Designing a nanobody against an Actinomycetospora ester cyclase

The target is an ester cyclase from Actinomycetospora, or possibly one domain of it: MTEDIEEKARASVEAFNRGDWDAVRATLAPGYIYEETGTNERYEGPDAVIAALQDWKTAFPDATGEIVRIATCGETSILEIVWHGTHFGPIDTGAGVLPPSGRAGSFWAVMWQEWDDGLLVHERHHIDLLTMLANIGAVPAPA

The site combines an acidic helix, a neighboring strand and a largely nonpolar loop. The binder is a nanobody that starts as: DVQLQASGGGSVQAGGSLRLSCVASQNPSDFSSVGWYRQVPGSQRERVALIKHGTPVSAGSVEGRFTISRDNAKNSIYLQMNNLKPEDSAVYYCRAIDSTLYWGQGTQVTVSS

Backbone model:
């Protein structure tokens, strides 16, 4: 079971990349919790989490995660990922919206994942939100 | 040009129920997200419940007590609020989003203990 956590983590990212929501759902425990830093978003349950991931695909229809490194320890996996995408759709910021900019870019992220019996039970997704916003022109690029 | 008209607020004792309604000027399914936010004085607006890509999503503080729904034939979005608590007192806003963010006028909900 623990030996295939890396394979499951890779398969989950690949499923997201191709927009295969049935495959994504198959990896998620019924009580799955997904958190994003930077955006301060938290979602509970597979349905709510998939809707949140679909928001990212709305903003960046070509969103693709490139896994740079995976580490595992027990039932924990840690992924270093570069997200690639083109900002072709709106981004819902809660109190506002960022209209599509048409700009392409990449940003780094780290996913801390906890597994139980082969199902993902928790993920904290640490995203470089400043780089993402700078890529699309929502904030000034760092000097 | 999108308009949202919210109604159904009022005063109720704790444990009571209210149903909020929002009539949109177009089919709610045209938006990636429709739903409700709320605000108490001195705080930021907070998400209450949305239909996001066809899926209802509720804030943890209202989970199990509030149900969001829509009726596309009537261009309407509803929030059924059950087992209301004093901390649910706020101005409730209907919200829709596509490439533009649209807000309805707020409707006051007051829950007395």
């Amino acid at each position: 079971m623990t030996e295939d956590i890396e394979e499951k983590a890779r398969a989950s990212v690949e499923a997201f990349n191709r927009g295969d929501w049935d495959a994504v759902r198959a990896t998620l425990a019924p009580g799955y919790i997904y958190e994003e830093t930077g955006t301060n978003e938290r979602y509970e349950g597979p349905d709510a989490v998939i809707a949140a991931l679909q928001d990212w695909k709305t903003a960046f229809p070509d969103a693709t995660g490139e896994i740079v490194r995976i580490a595992t320890c027990g039932e924990t996996s840690i992924l270093e990922i570069v997200w690639h995408g083109t900002h072709f759709g709106p981004i819902d910021t809660g109190a506002g919206v960022l209209p599509p900019s048409g700009r392409a870019g990449s940003f780094w992220a780290v996913m801390w994942q906890e597994w139980d019996d082969g199902l993902l039970v928790h993920e904290r997704h640490h995203i470089d939100l400043l780089t993402m916003l700078a890529n699309i022109g929502a904030v000034p690029a760092p000097a | 040009d999108v308009q949202l008209q919210a109604s159904g607020g009022g005063s109720v004792q704790a444990g009571g129920s209210l149903r909020l309604s929002c009539v949109a000027s177009q089919n709610p399914s045209d938006f990636s997200s429709v739903g409700w936010y709320r605000q108490v004085p001195g705080s930021q607006r907070e998400r209450v419940a949305l239909i996001k890509h066809g899926t209802p999503v509720s804030a943890g503080s209202v989970e199990g007590r509030f149900t969001i729904s829509r009726d596309n034939a009537k261009n309407s979005i509803y929030l059924q609020m059950n087992n209301l608590k004093p901390e649910d007192s706020a101005v409730y806003y209907c919200r829709a989003i596509d490439s533009t963010l649209y807000w309805g006028q707020g409707t006051q909900v007051t829950v007395s203990s």

All structures and outcomes here come from computation, and none has been measured. Numbering runs sequentially along each chain, without an antibody scheme.

At the start, the binder's CDR2 loop lies against the helix, where its Lys52 forms a salt bridge with target Asp55. CDR3 meets the target loop, its Arg95 pairing with target Asp92, while framework Arg47 pairs with target Glu41. Each round edits the working design, the best binder so far.

Round 1: What does Lys52Glu + Arg95Gln + Ser99Ile do?

Result: It is expected to reduce affinity sharply and is dropped. The variant cannot be placed reliably on the target, so its contacts are unknown. It removes the positive partners of target Asp55 and Asp92, and Glu52 may also repel Asp55.

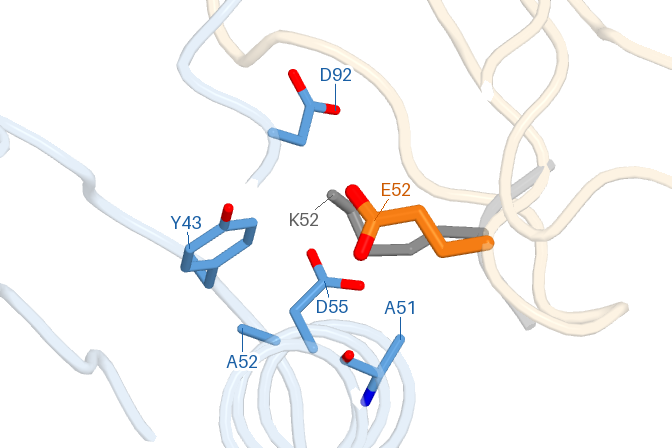
Lys52Glu is overlaid on the earlier pose near target Tyr43, Ala51 and Asp55, with the old side chain gray, the new one orange and target residues blue. In every panel, a dashed line is a polar contact in that particular model; the description keeps to bonds found in a majority of the models.

Round 2: How does Ser32Gln + Thr55Val + Ile97Phe fare?

Result: These edits are expected to enhance affinity greatly, and all enter the working design. In CDR1, Ser32 has no steady contact, whereas Gln32 hydrogen-bonds to target Asp55 and rests against Thr58. Binder Val55 keeps threonine's contacts with target Asp47 and Ala51. Binder Phe97 keeps target Asp92 and Val97 and adds Pro90, a natural partner for an aromatic ring. The gains seem to outweigh losses elsewhere, as binder Tyr37 leaves target Gly94 and binder Leu101 leaves target Val97.

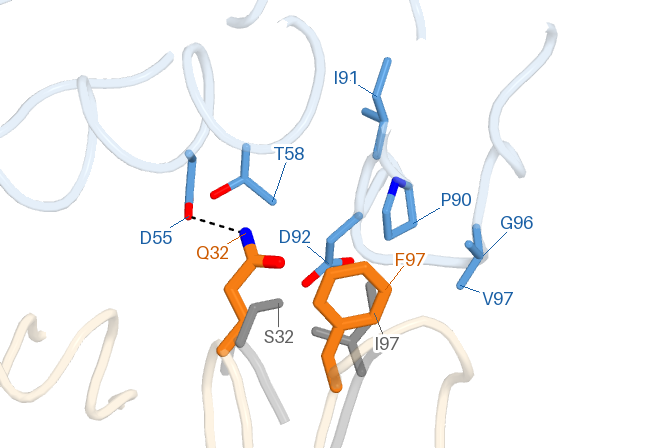
Ile97Phe and Ser32Gln appear with target Asp55, Thr58, Pro90, Asp92 and Val97.

Round 3: What follows from Val55Ile + Thr100His + Leu101Phe?

Result: A steep reduction in affinity is expected, so the working design stays. Beforehand, binder Val55 sits against the helix, Leu101 meets target Gly96, and Thr100 grazes target Val97. The larger replacements may crowd these surfaces, but there is no dependable model of the complex to confirm it.

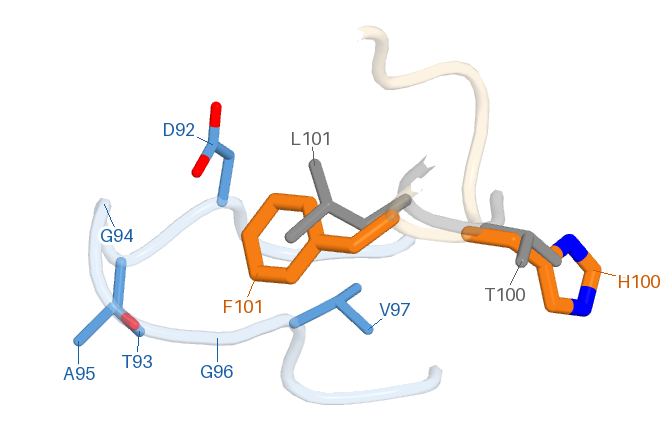
Leu101Phe and Thr100His are shown with target Gly94, Ala95, Gly96 and Val97.

Round 4: What about Arg95Leu + Phe97Asn?

Result: The pair is expected to reduce affinity severely and is discarded. How it would dock is unclear. Leucine cannot reproduce arginine's salt bridge to target Asp92 or its hydrogen bond to the Gly94 backbone, and small, polar asparagine probably covers the loop less well than phenylalanine.

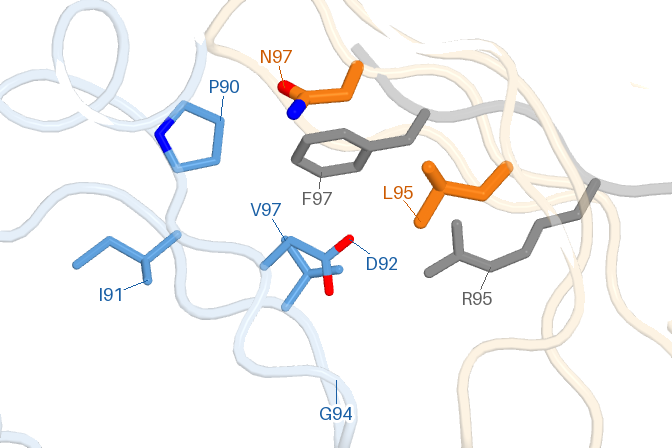
Phe97Asn and Arg95Leu appear with target Pro90, Asp92, Gly94 and Val97.

Round 5: What happens with Ser99Arg + Leu101Lys?

Result: Expected affinity is much reduced, and neither edit stays. Binder Ser99 only brushes target Pro90 and Val97, while Leu101 lies on target Gly96. No convincing complex emerges with the replacements, whose charges may be poorly accommodated by this nonpolar stretch.

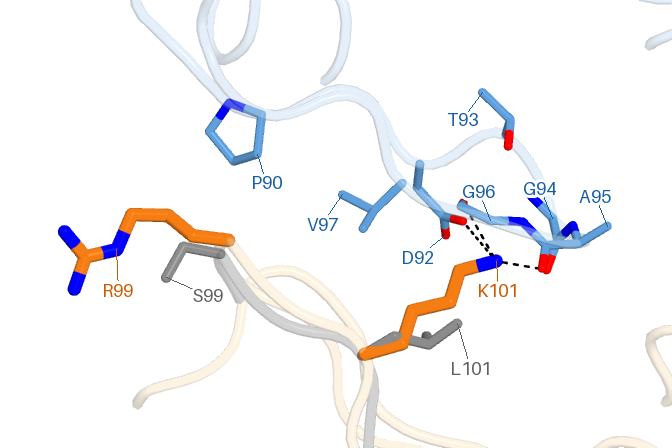
Leu101Lys and Ser99Arg are drawn with target Pro90, Gly96 and Val97.

Round 6: How does Gln32His + Ser33Arg + Leu101Phe compare?

Result: It is expected to reduce affinity greatly and is set aside. Binder Ser33 grazes target Asp92, so arginine might seem a good match, yet the variant has no reliable placement. Histidine may lose glutamine's bond to target Asp55, or the bulkier Arg33 and Phe101 may fit poorly against the loop.

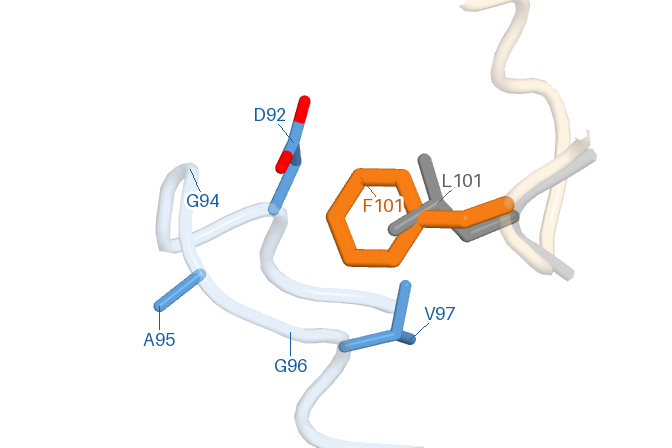
Leu101Phe appears with target Gly94, Ala95, Gly96 and Val97.

Round 7: And Gln32His + Ser33Arg + Ser99Trp?

Result: Again a large reduction in affinity is expected, and the working design stands. Placement is uncertain even with binder Leu101 intact. That casts suspicion on the two repeated edits, although tryptophan may itself be too large where serine skims target Pro90.

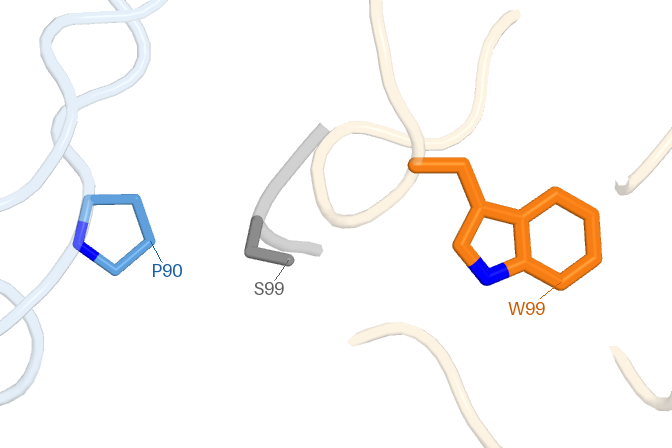
Ser99Trp is overlaid on the earlier pose with target Pro90.

Round 8: What does Val55Leu + Val57Glu change?

Result: The pair is expected to reduce affinity sharply and is not kept. Binder Leu55 retains target Asp47 and Ala51 and adds Ile50, while Glu57 retains target Ala48 but loses valine's contact with Tyr43. Binder Tyr37 and Leu101 gain contacts with the target loop, so more contact is not always better. A plausible cost is putting a negative charge on a nonpolar patch amid acidic residues.

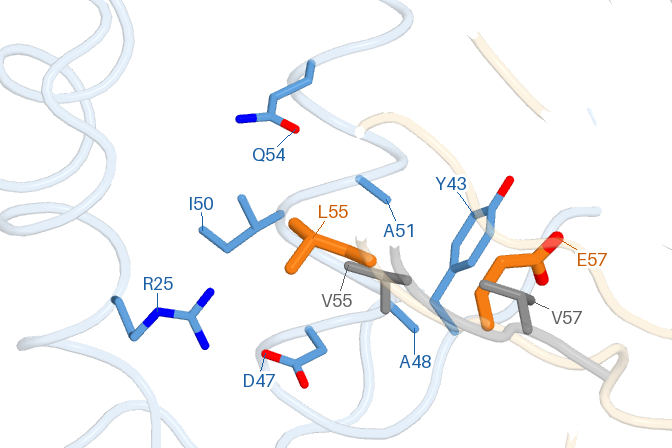
Val55Leu and Val57Glu are shown with target Tyr43, Asp47, Ala48, Ile50 and Ala51.

Round 9: What comes of Gln32Met + His53Arg + Asp98Gly?

Result: This set is expected to enhance affinity and joins the working design. Binder His53 touches target Ala51 and Gln54 and hydrogen-bonds to Asp55. Arg53 keeps those neighbors, forms a salt bridge with Asp55, and hydrogen-bonds to target Thr58 and the Gln54 backbone. Met32 stays against Thr58 but gives up the Asp55 bond, and Gly98, like aspartate, just grazes target Pro90. Binder Lys52 gains target Tyr43, and Val55 trades target Ala51 for Ala48. Arginine's reach and charge appear to suit the helix, though its contribution is not isolated.

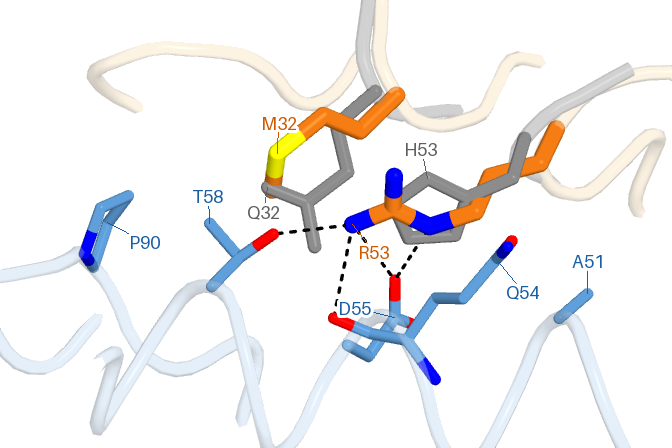
His53Arg and Gln32Met appear with target Ala51, Gln54, Asp55 and Thr58.

Round 10: What about Met32Gln + Val57Ile?

Result: Enhanced affinity is expected, and both edits carry forward. Binder Gln32 recovers its hydrogen bond to target Asp55 in place of methionine's Thr58 contact. Binder Val57 by now touches only target Tyr43, whereas the slightly larger isoleucine also reaches Ala48. Binder Lys52 also settles against Asp55. Either edit, or both, could account for the gain.

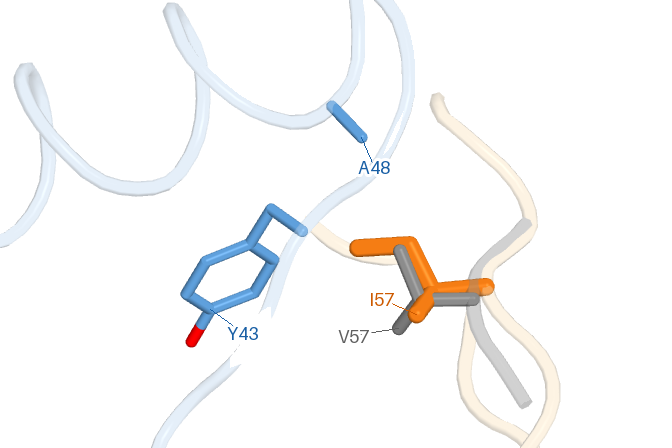
Val57Ile is drawn with target Tyr43 and Ala48.

Round 11: How does Ser33Arg + Phe97Tyr + Leu101Tyr fare?

Result: The edits are expected to reduce affinity heavily and are dropped. In the working design, Phe97 covers target Pro90, Ile91, Asp92 and Val97, and Leu101 covers target Gly96 and Val97. Tyrosines bring bulk and polar hydroxyls that this surface may not accept. With docking unresolved and Ser33Arg present again, the cause remains open.

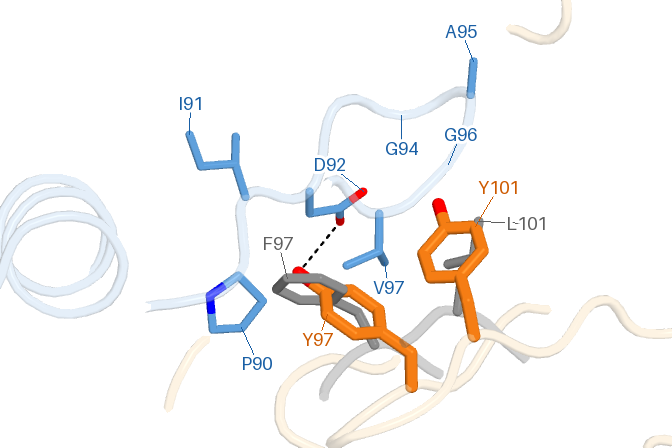
Leu101Tyr and Phe97Tyr appear with target Pro90, Ile91, Asp92, Gly96 and Val97.

Round 12: What happens with Gln32Leu + Gly98Asn?

Result: The pair is expected to reduce affinity, so the working design stays. Binder Leu32 cannot hydrogen-bond to target Asp55 and hardly reaches Thr58, while Asn98 remains marginal at target Pro90. Binder Lys52 loses packing against target Tyr43 and Asp55, and Phe97 loses target Ile91. New packing between binder Arg95 and target Gly94 apparently does not compensate.

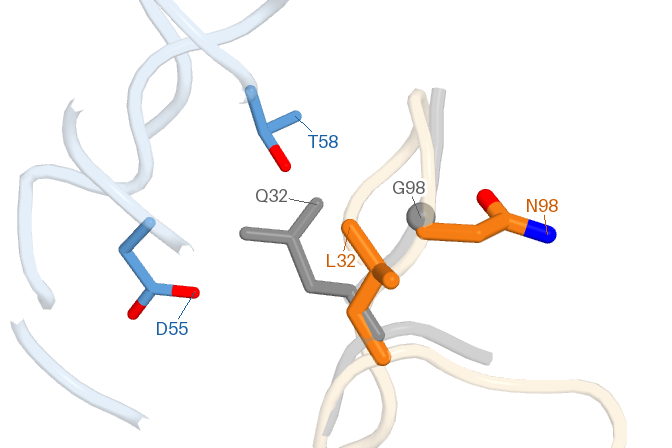
Gln32Leu and Gly98Asn are shown with target Asp55 and Thr58.

Round 13: What does Gly98Ile + Ser99Leu do?

Result: Expected affinity is greatly reduced, and both edits are discarded. Binder Ile98 loses glycine's faint contact with target Pro90, Leu99 stays as peripheral as serine, and Phe97 loses target Ile91. These small changes do not explain so large a drop; the bulkier residues may strain CDR3.

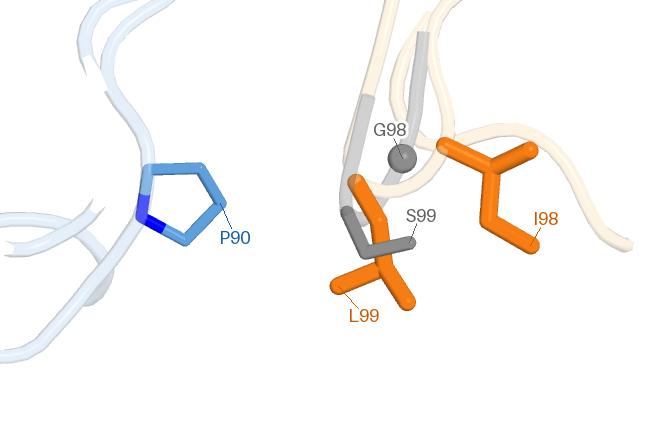
Ser99Leu and Gly98Ile appear with target Pro90.

Round 14: How does Val55Ile + Phe97Ile + Thr100Gly compare?

Result: It is expected to reduce affinity sharply and is not adopted. No trustworthy arrangement is found. Binder Ile97 lacks the ring that covers the target loop, Ile55 adds bulk where valine meets target Asp47 and Ala48, and Gly100 may loosen CDR3.

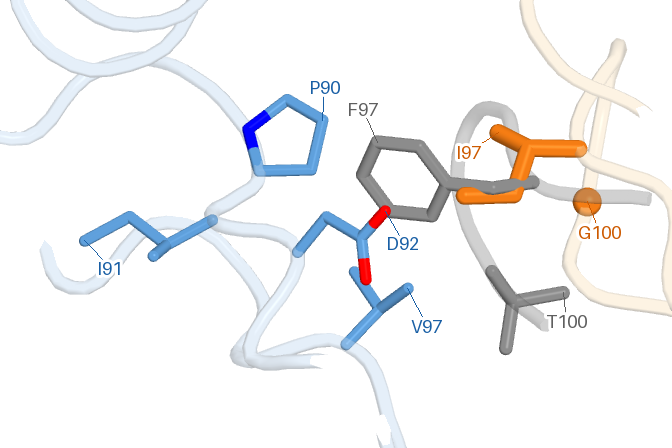
Phe97Ile and Thr100Gly are drawn with target Pro90, Ile91, Asp92 and Val97.

Round 15: What follows from Arg53Pro + Arg95His + Phe97Glu?

Result: A severe reduction in affinity is expected, and the edits are dropped. The variant's position on the target is uncertain. Proline cannot supply arginine's bonds to the helix, histidine probably loses the salt bridge to target Asp92, and glutamate may repel that same aspartate.

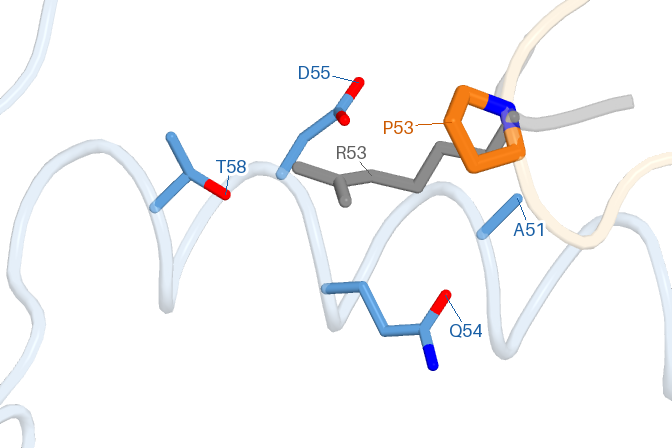
Arg53Pro is overlaid on the earlier pose with target Ala51, Gln54, Asp55 and Thr58.

The best design overall comes from round 10 and is expected to have far higher affinity than the start. It carries Ser32Gln + His53Arg + Thr55Val + Val57Ile + Ile97Phe + Asp98Gly, and its interface is predicted with confidence: DVQLQASGGGSVQAGGSLRLSCVASQNPSDFQSVGWYRQVPGSQRERVALIKRGVPISAGSVEGRFTISRDNAKNSIYLQMNNLKPEDSAVYYCRAFGSTLYWGQGTQVTVSS

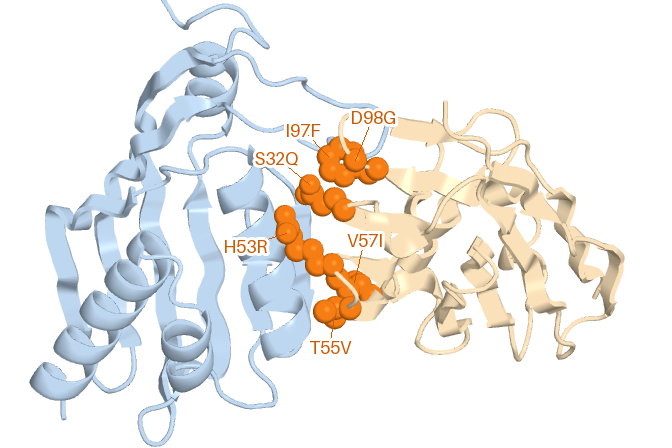
The final complex shows the target in pale blue and the binder in pale orange, with side chains that differ from the start as orange spheres.

What does this target want from a binder?

The predictions favor positive charges and hydrogen-bond donors facing its acidic residues. Binder Lys52, Arg53 and Gln32 converge on target Asp55, and Arg95 holds target Asp92 and the Gly94 backbone. Binder Arg47 pairs with target Glu41, though no round tests it. For packing, the predictions favor closely sized nonpolar side chains: Val55 on target Asp47 and Ala48, Ile57 on target Tyr43 and Ala48, and Phe97 and Leu101 across the target loop. At the binder's margins, they favor the small Ser33, Gly98 and Ser99.

They disfavor binders that replace Arg95, Phe97 or Leu101, put glutamate at 52 or 57, enlarge Val55, or add bulk at 33, 98 or 99. Because every round combines edits, each of these preferences is an inference from the combinations tried.